The target was a HEAT repeat-containing protein from Alkaliphilus peptidifermentans DSM 18978. All structures here were modelled, so every effect on binding is a prediction, not a measurement.

Target sequence: MKSSIDDLKKRGYIENIDMKDYQNLSHEELYILIKSQKAYERTIAARLLGENVLDEVSDILIEVLSKEKNLYTKIEICNVLEKCSTNEAKKMIVLLGKIGDNQHHTLPQSISKKVSYPLPRDIIARTLAKMNIKVLPLMIASRDIHAIREIIDSIGFMCFYNNVSNEKFIVGKLVECFEIHKDDEIIRWKIVMAFSSFQDKDIVCRLEDVKLNDKEALIREEAKRSLSLIKRCI

Starting design: MSLTPYERSERIREKAYEALEQIKAENPSLAGLDPDNPADQQRLEDEILDVAEDKGKDFGITPDEFLEALFGY

Computed backbone of the complex, before any changes:
């Protein structure tokens, strides 16, 4: 049975007619509305702020997102952030790993059986991964140690679903990261998964080595999966 | 033993993917759609939002837990 429209609105759902009385609000008024007690009003404010993104809008949306509980409101905020420019992507990269607590703290019990690339768990990483391919160089250049686990998810996801022009450079950065952080099993695991996004011969050799020799069984299985995914694209 | 917050979150994800499989079984037009595939995400979000409260209840998770597990919100 479908939810009533009133129940959907309590979770932040809106229709175009719901926006009618809010269309003439100024940005200052929208900054108040984005903090309303009513979820659908916060969604309206996010959508209207997204129609004309001023410099401070991304900062406000990120702050609200970090506290937002209601599904449709979270979806709208993320949809607005995905459309932002590379300047806003720089601001978001600083926040990788810092919003929510959905990030991996341990290796999962089993690898994915799907042929798709997993959606990044970090909400900023997910937003970055869905942005225009032009943000990829900014993600590769990031050196934020608090963000390393999450940025790998973004790079892997984006490269899996897009044609990238500088594959050898990206691969080189991932290999470097693997060697620097080889004591972190989560970083090793995420990089092994990201290798599935590339066709490089050095990647294949490295995945064969990881498949045989990594101390973690889960990572050996991930390497096998990444090799299988690469082979399907050839 | 009680679950850590992280272990509890991983249980919720397991239930959410079970619920998604049931939704797909009940609506075959969704069978090939993958929440991790950008091309499929909008359609899955639209279809799941309509039923998330009832399906979440069936599996003992909240609508927000269900959709967060699938789409990372």
């Amino acid at each position: 049975m479908k939810s009533s429209i009133d129940d959907l609105k309590k979770r932040g759902y809106i229709e175009n007619i719901d926006m009618k009385d809010y269309q003439n609000l100024s940005h200052e008024e929208l900054y108040i509305l984005i903090k309303s007690q009513k979820a659908y009003e916060r969604t309206i404010a996010a959508r209207l702020l997204g129609e004309n993104v001023l410099d401070e809008v991304s900062d406000i949306l990120i702050e609200v997102l970090s506290k937002e509980k209601n599904l449709y409101t979270k979806i709208e905020i993320c949809n607005v952030l995905e459309k932002c420019s590379t300047n806003e992507a720089k601001k978001m990269i600083v926040l990788l790993g810092k919003i929510g607590d959905n990030q991996h703290h341990t290796l999962p019990q089993s690898i994915s059986k799907k042929v798709s690339y997993p959606l990044p768990r970090d909400i900023i990483a997910r937003t970055l991964a869905k942005m225009n391919i032009k943000v990829l160089p900014l993600m590769i250049a990031s050196r934020d140690i608090h963000a390393i686990r999450e940025i790998i998810d973004s790079i892997g996801f984006m490269c899996f679903y897009n044609n990238v022009s500088n594959e050898k450079f990206i691969v080189g950065k991932l290999v470097e990261c693997f060697e620097i952080h080889k004591d972190d099993e989560i970083i090793r695991w995420k990089i092994v998964m990201a290798f599935s996004s590339f066709q490089d011969k050095d990647i294949v050799c490295r995945l064969e080595d990881v498949k045989l020799n990594d101390k973690e069984a889960l990572i050996r299985e991930e390497a096998k999966r990444s090799l299988s995914l690469i082979k399907r694209c050839i | 033993m009680s679950l850590t917050p992280y272990e509890r979150s991983e249980r919720i994800r397991e239930k959410a993917y079970e619920a998604l499989e049931q939704i797909k079984a009940e609506n075959p037009s969704l069978a090939g759609l993958d929440p991790d595939n950008p091309a499929d995400q909008q359609r899955l979000e639209d279809e799941i939002l309509d039923v998330a409260e009832d399906k979440g209840k069936d599996f003992g998770i909240t609508p927000d837990e269900f959709l967060e597990a699938l789409f990372g919100y």

The design was a 73-residue minibinder with four helices; residues below are the binder's unless marked as the target's. Helix 1 lay against target N102, H105 and R121, and the following loop reached target K114, L119 and F157. Helix 2 and the residues just after it met target Y72 and the target's N-terminus, while helix 4 and the tail rested on target L71, K74 and I75. Each mutant was compared with its parent, the best design up to that point.

## Mutant 1

R13→A was paired with Y73→F. In helix 1, R13 had hydrogen-bonded to target N102 and lain against target R121 despite their like charges. The terminal Y73 had contacted target K74, I75 and C78.

Predicted binding was greatly reduced, and the starting design stayed. The mutant could not be placed reliably on the target. Losing arginine's reach was the larger chemical change, but neither mutation was tested alone.

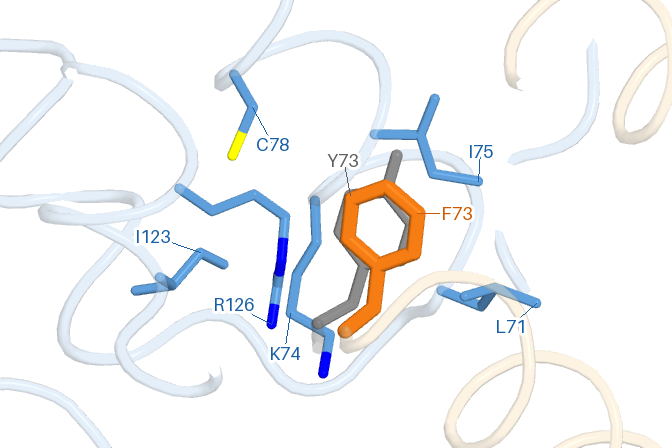
Y73→F near target K74, I75 and C78, with the old side chain gray, the new one orange and target residues blue. Only one of the repeated predictions is pictured each time, with dashes for its possible hydrogen bonds; the description keeps to bonds found in a majority of the models.

## Mutant 2

D36→N and E53→A neutralized two loop acids. D36 had formed a salt bridge with target K114 and contacted target P118, L119 and Y161. E53 had bonded to target S3 and R11.

The pair was predicted to impair binding and was dropped. No dependable complex emerged, possibly because two salt bridges were removed at once.

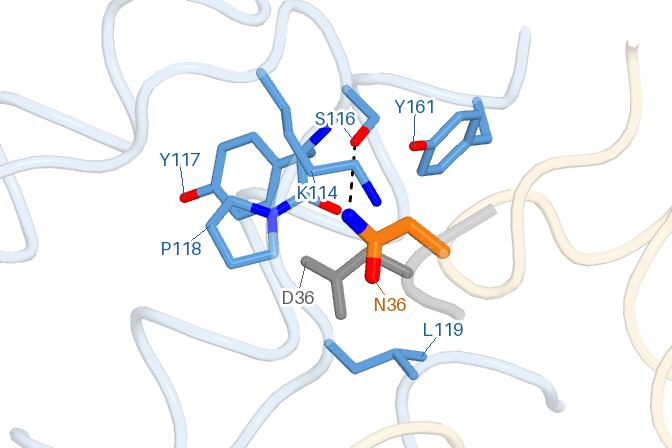
D36→N beside target K114, P118, L119 and Y161.

## Mutant 3

P38→V replaced a loop proline resting on target F157 and Y161, and E45→L replaced a helix 2 glutamate that grazed target I75.

This mutant was more likely to bind, by the model, and became the parent. V38 lay against target L119 and K130, L45 still only grazed target I75, and the tail gained contacts with target N102 and I123. A freer loop or less charge beside a nonpolar surface may have helped.

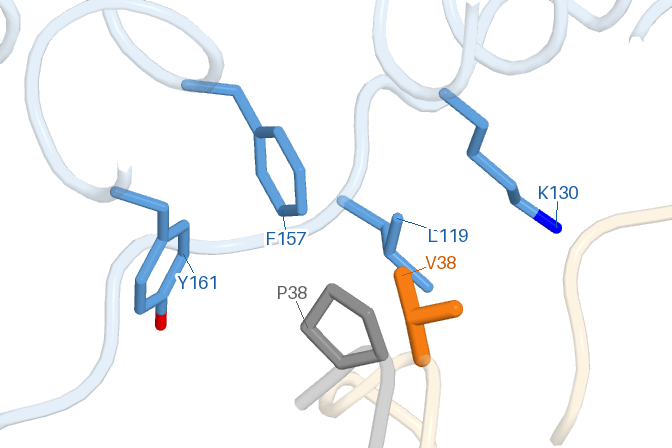
P38→V among target L119, K130, F157 and Y161.

## Mutant 4

G72→F and Y73→F altered the tail. The G72 backbone had hydrogen-bonded to target N102, and Y73 had nestled among target L71, K74, I75, C78, I123 and R126.

Predicted binding was reduced, and neither was kept. F72 met target R121 and R126 but lacked the backbone bond, while F73 lost target C78 and R126. The tail may need glycine's flexibility, tyrosine's hydroxyl, or both.

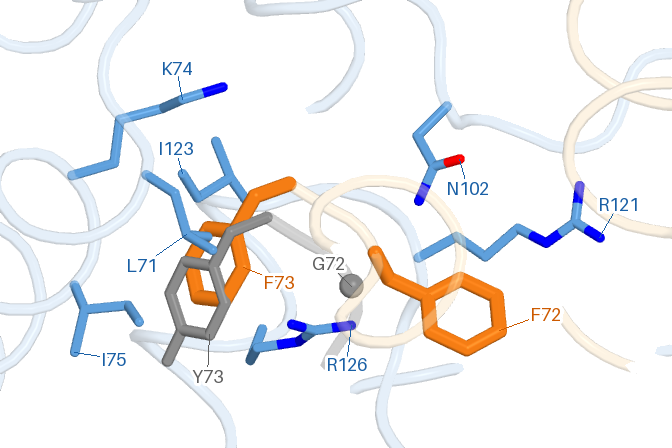
G72→F and Y73→F with target I75, N102, R121 and R126.

## Mutant 5

L49→N put an amide in helix 2, where leucine had touched target Y13 and Y72.

Predicted binding was essentially unchanged, so the parent stayed. N49 kept contact with target Y72 and added a hydrogen bond to it, perhaps offsetting the lost nonpolar surface.

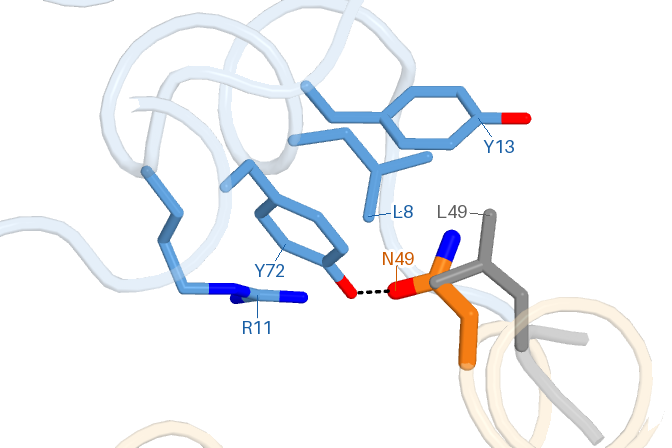
L49→N beside target Y13 and Y72.

## Mutant 6

E10→K reversed a helix 1 charge that had paired with target R121.

By the model, the mutant was about as likely to bind, and it was not retained. K10 found no lasting partner, and contacts rearranged around target K114. The salt bridge seemed dispensable, or was compensated elsewhere.

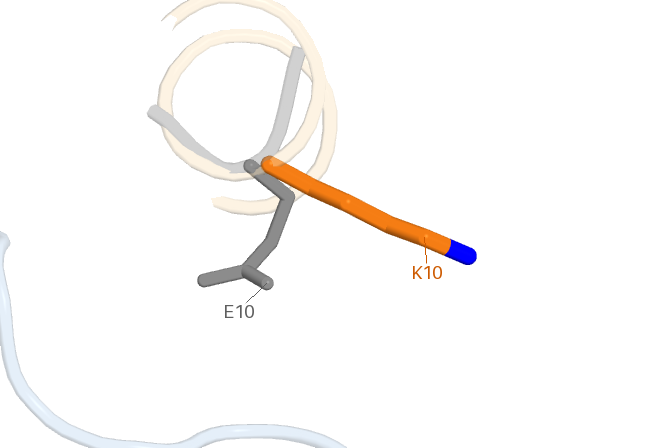
E10→K with the old binder laid onto the new pose and no target residue near enough to draw.

## Mutant 7

P63→M and E68→Q both fell in helix 4. P63 had no consistent target contact, and E68 had leaned on target L71.

Together they were predicted to improve binding, and both were carried forward. M63 brushed target S3, L8 and R11, while Q68 added hydrogen bonds to target K74 and the backbone of target K69. An amide can donate a hydrogen bond where glutamate cannot, and removing proline may have steadied the helix; either could explain the gain.

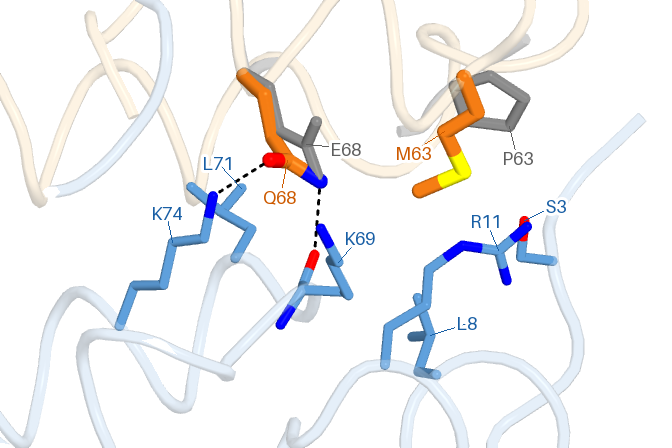
P63→M and E68→Q with target R11, K69, L71 and K74.

## Mutant 8

E53→W replaced a loop glutamate hydrogen-bonded to target S3.

Predicted binding was reduced, and E53 stayed. Tryptophan lay against target S3 without the bond, suggesting that bulk was a poor substitute for a polar partner there.

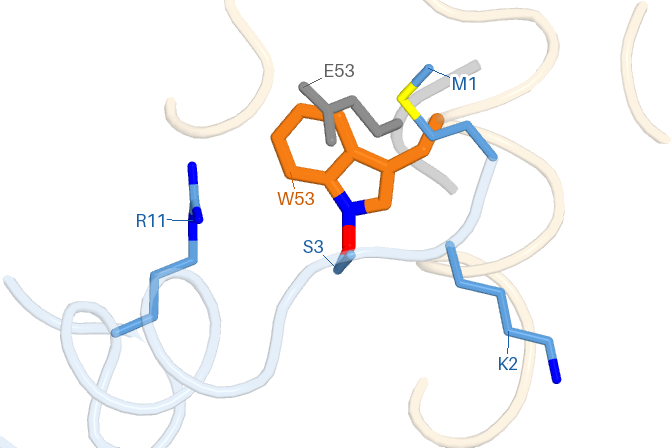
E53→W near target M1, S3 and R11.

## Mutant 9

D34→Y replaced a loop aspartate that had a salt bridge to target K114 and a hydrogen bond to target S116.

Predicted binding improved, making this the parent. Y34 rested against target K114, the G32 backbone bonded to that lysine, and N37 took over the bond to target S116. The ring probably suited lysine's long hydrocarbon stem while its neighbours supplied the polar contacts.

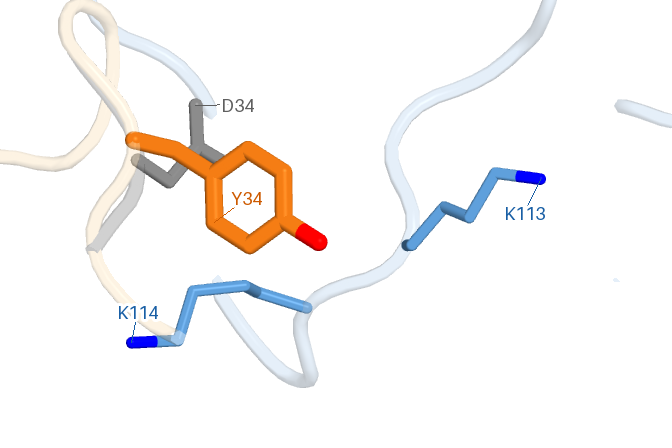
D34→Y beside target K113 and K114, with the old binder laid onto the new pose.

## Mutant 10

Y6→E in helix 1 came with L67→Y in helix 4. Y6 had touched target H105, and L67 target R11 and L71.

The mutant was less likely to bind, by the model, and was set aside. Both new residues kept the same partners, so their contacts did not explain the decline, though S9, L45 and L49 each lost one.

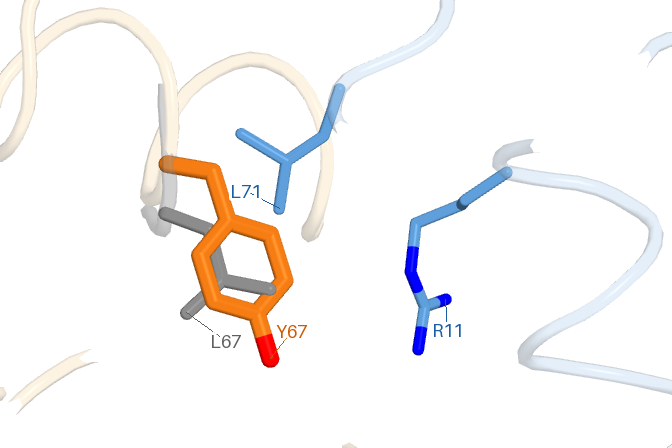
L67→Y next to target R11 and L71.

## Mutant 11

A52→R and M63→K added two positive charges. The loop backbone at A52 had bonded to target M1, and M63 had skimmed target R11.

The combination was predicted to impair binding and was discarded. R52 lost the backbone bond, while K63 bonded to target S3 and pressed against target R11. Disturbed backbone pairing or charge repulsion may have been responsible.

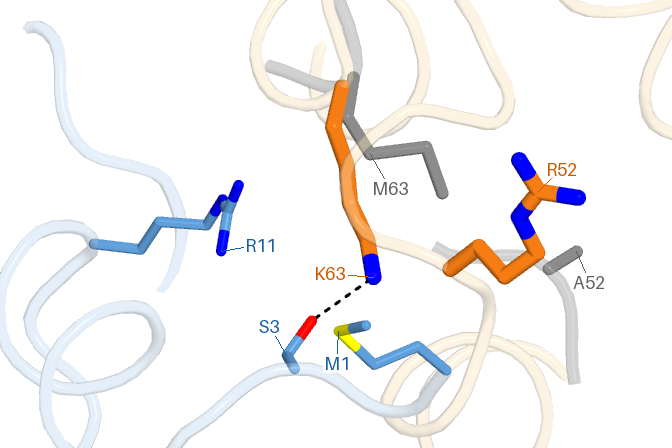
A52→R and M63→K near target M1, S3 and R11.

## Mutant 12

D40→W changed a helix 2 aspartate that had formed a salt bridge with target K114.

Predicted binding fell sharply, and D40 stayed. W40 made no persistent target contact, and G32 also lost its bond to target K114. The acid probably helped hold that lysine against the binder's loop.

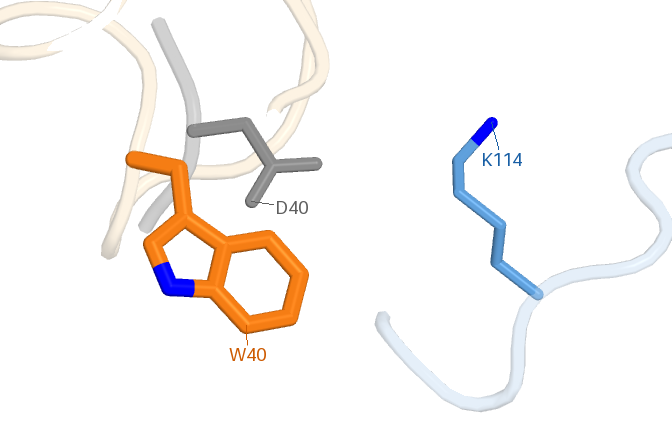
D40→W with target K114.

## Mutant 13

L67→I moved the branch point of a side chain lying against target R11 and L71.

The model rated this mutant less likely to bind, so leucine remained. I67 reached only target L71. With the earlier tyrosine mutant, this suggested that leucine's particular shape mattered.

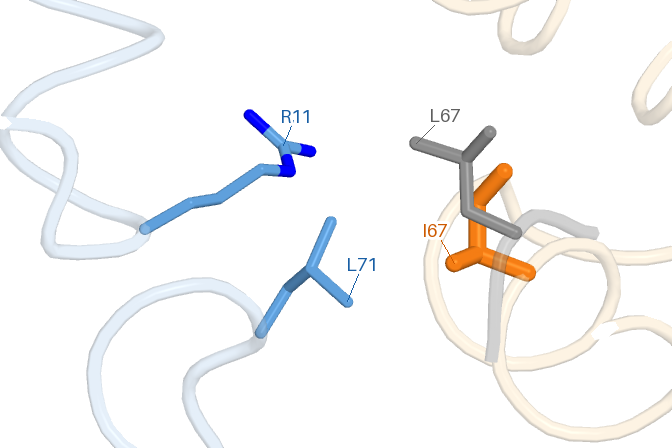
L67→I beside target R11 and L71.

## Mutant 14

L49→I made the same swap in helix 2. By now L49 touched target S3, L8 and Y72, with backbone bonds to that serine.

Predicted binding hardly moved, and the parent stayed. I49 only brushed those residues, so the contacts did not explain the tolerance, although asparagine had been tolerated too.

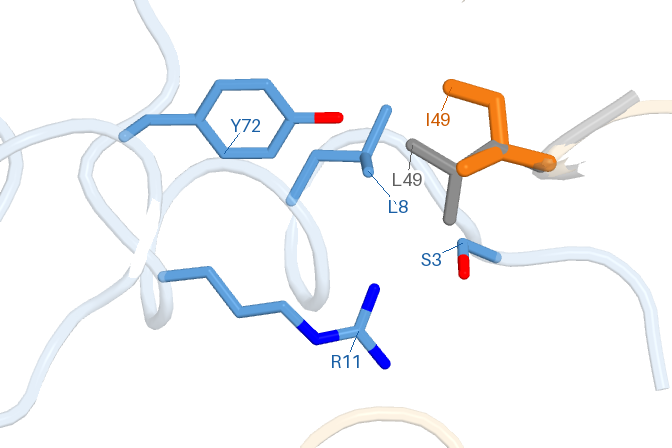
L49→I among target S3, L8 and Y72.

## Mutant 15

Q68→V replaced the glutamine that touched target L71 and bonded to target K69 and K74.

Predicted binding was about the same, and Q68 remained. Valine kept only the contact with target L71, while Y73 gained target C78. The amide's hydrogen bonds therefore appeared nonessential.

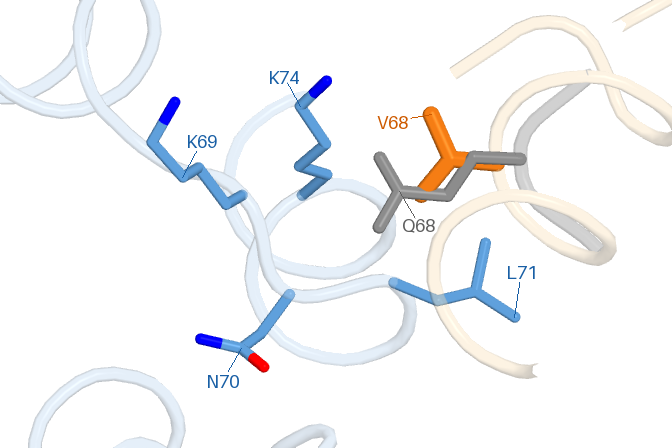
Q68→V near target K69, L71 and K74.

## Mutant 16

V38→F and A52→V enlarged two loop residues. V38 had sat on target L119 and F157, and A52 had paired backbones with target M1.

Predicted binding was reduced, and both were dropped. F38 added target K130, but V52 lost the backbone bond, and D50 its salt bridge to target K2. As with R52, a larger residue may have disturbed the pairing, though neither mutation was isolated.

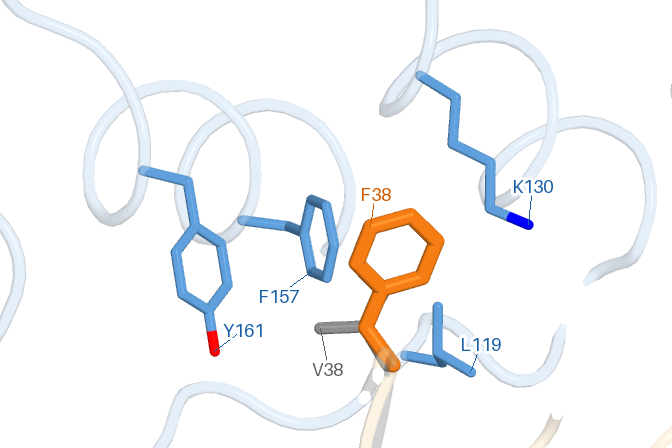
V38→F among target L119, K130 and F157.

## Mutant 17

D50→F replaced the helix 2 acid paired with target K2.

The mutation was predicted to impair binding and was not kept. F50 lay along the lysine, but V51 lost its backbone bond to target M1. Here a ring apparently could not replace the charge pair.

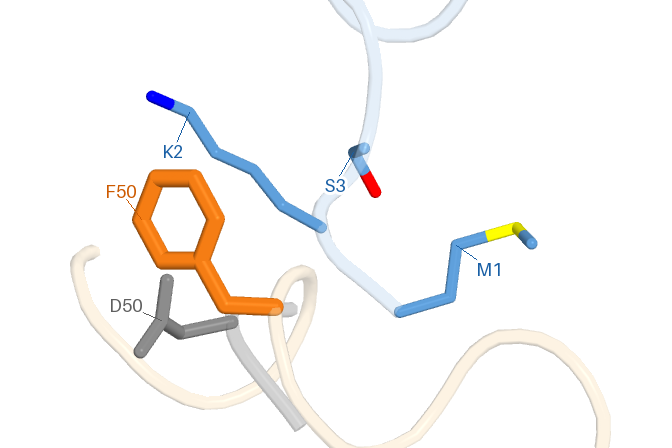
D50→F beside target M1, K2 and S3.

## Mutant 18

R13→D was combined with Q68→W. R13 had contacted target N102 and R121, and Q68 target K69, L71 and K74.

By the model, this mutant was far less likely to bind, and the parent stood. Its placement was too uncertain to assign contacts. This echoed the earlier loss of R13, although tryptophan's bulk could also have contributed.

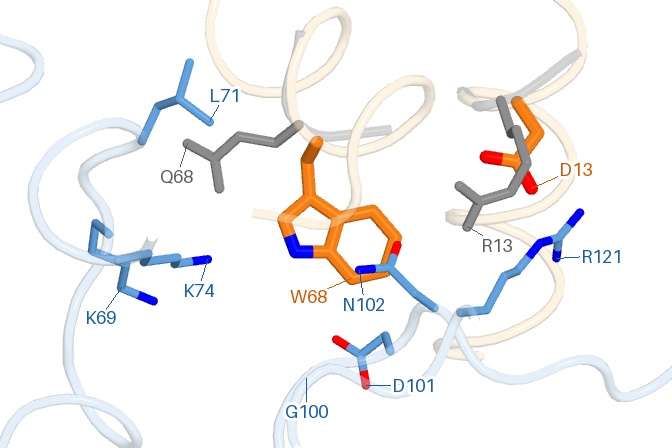
R13→D and Q68→W near target L71, K74, N102 and R121, with the mutant laid onto the parent's pose.

## Final design

The best design was mutant 9, carrying D34→Y, P38→V, E45→L, P63→M and E68→Q. Its predicted binding was greatly improved over the start, and its interface was modelled with confidence.

Final sequence: MSLTPYERSERIREKAYEALEQIKAENPSLAGLYPDNVADQQRLLDEILDVAEDKGKDFGITMDEFLQALFGY

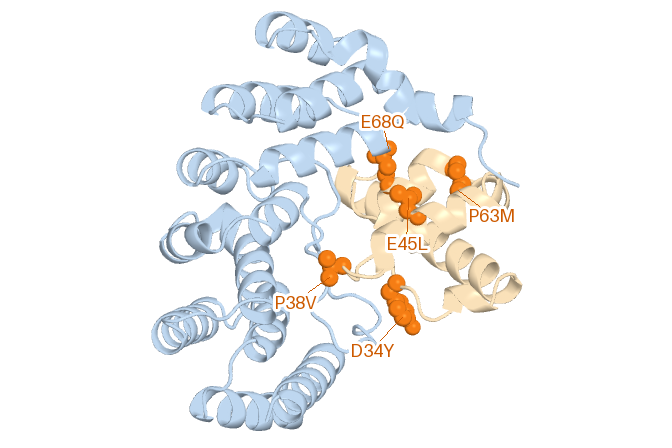
The final complex, with the target pale blue, the binder pale orange and side chains that differ from the start as orange spheres.

The predictions favored surrounding target K114 with an acid at binder position 40 and tyrosine at 34. They also favored acids at 50 and 53, facing target K2, S3 and R11, and leucine at 67 against target R11 and L71. Paired mutations gave less direct support for arginine at 13, alanine at 52, the G72–Y73 tail, and V38, L45 and M63. Position 10 tolerated lysine, 49 asparagine or isoleucine, and 68 valine. By the model, the changes to avoid were aromatic residues in place of the acids at 50, 53 and especially 40, isoleucine at 67, and probably the loss of R13.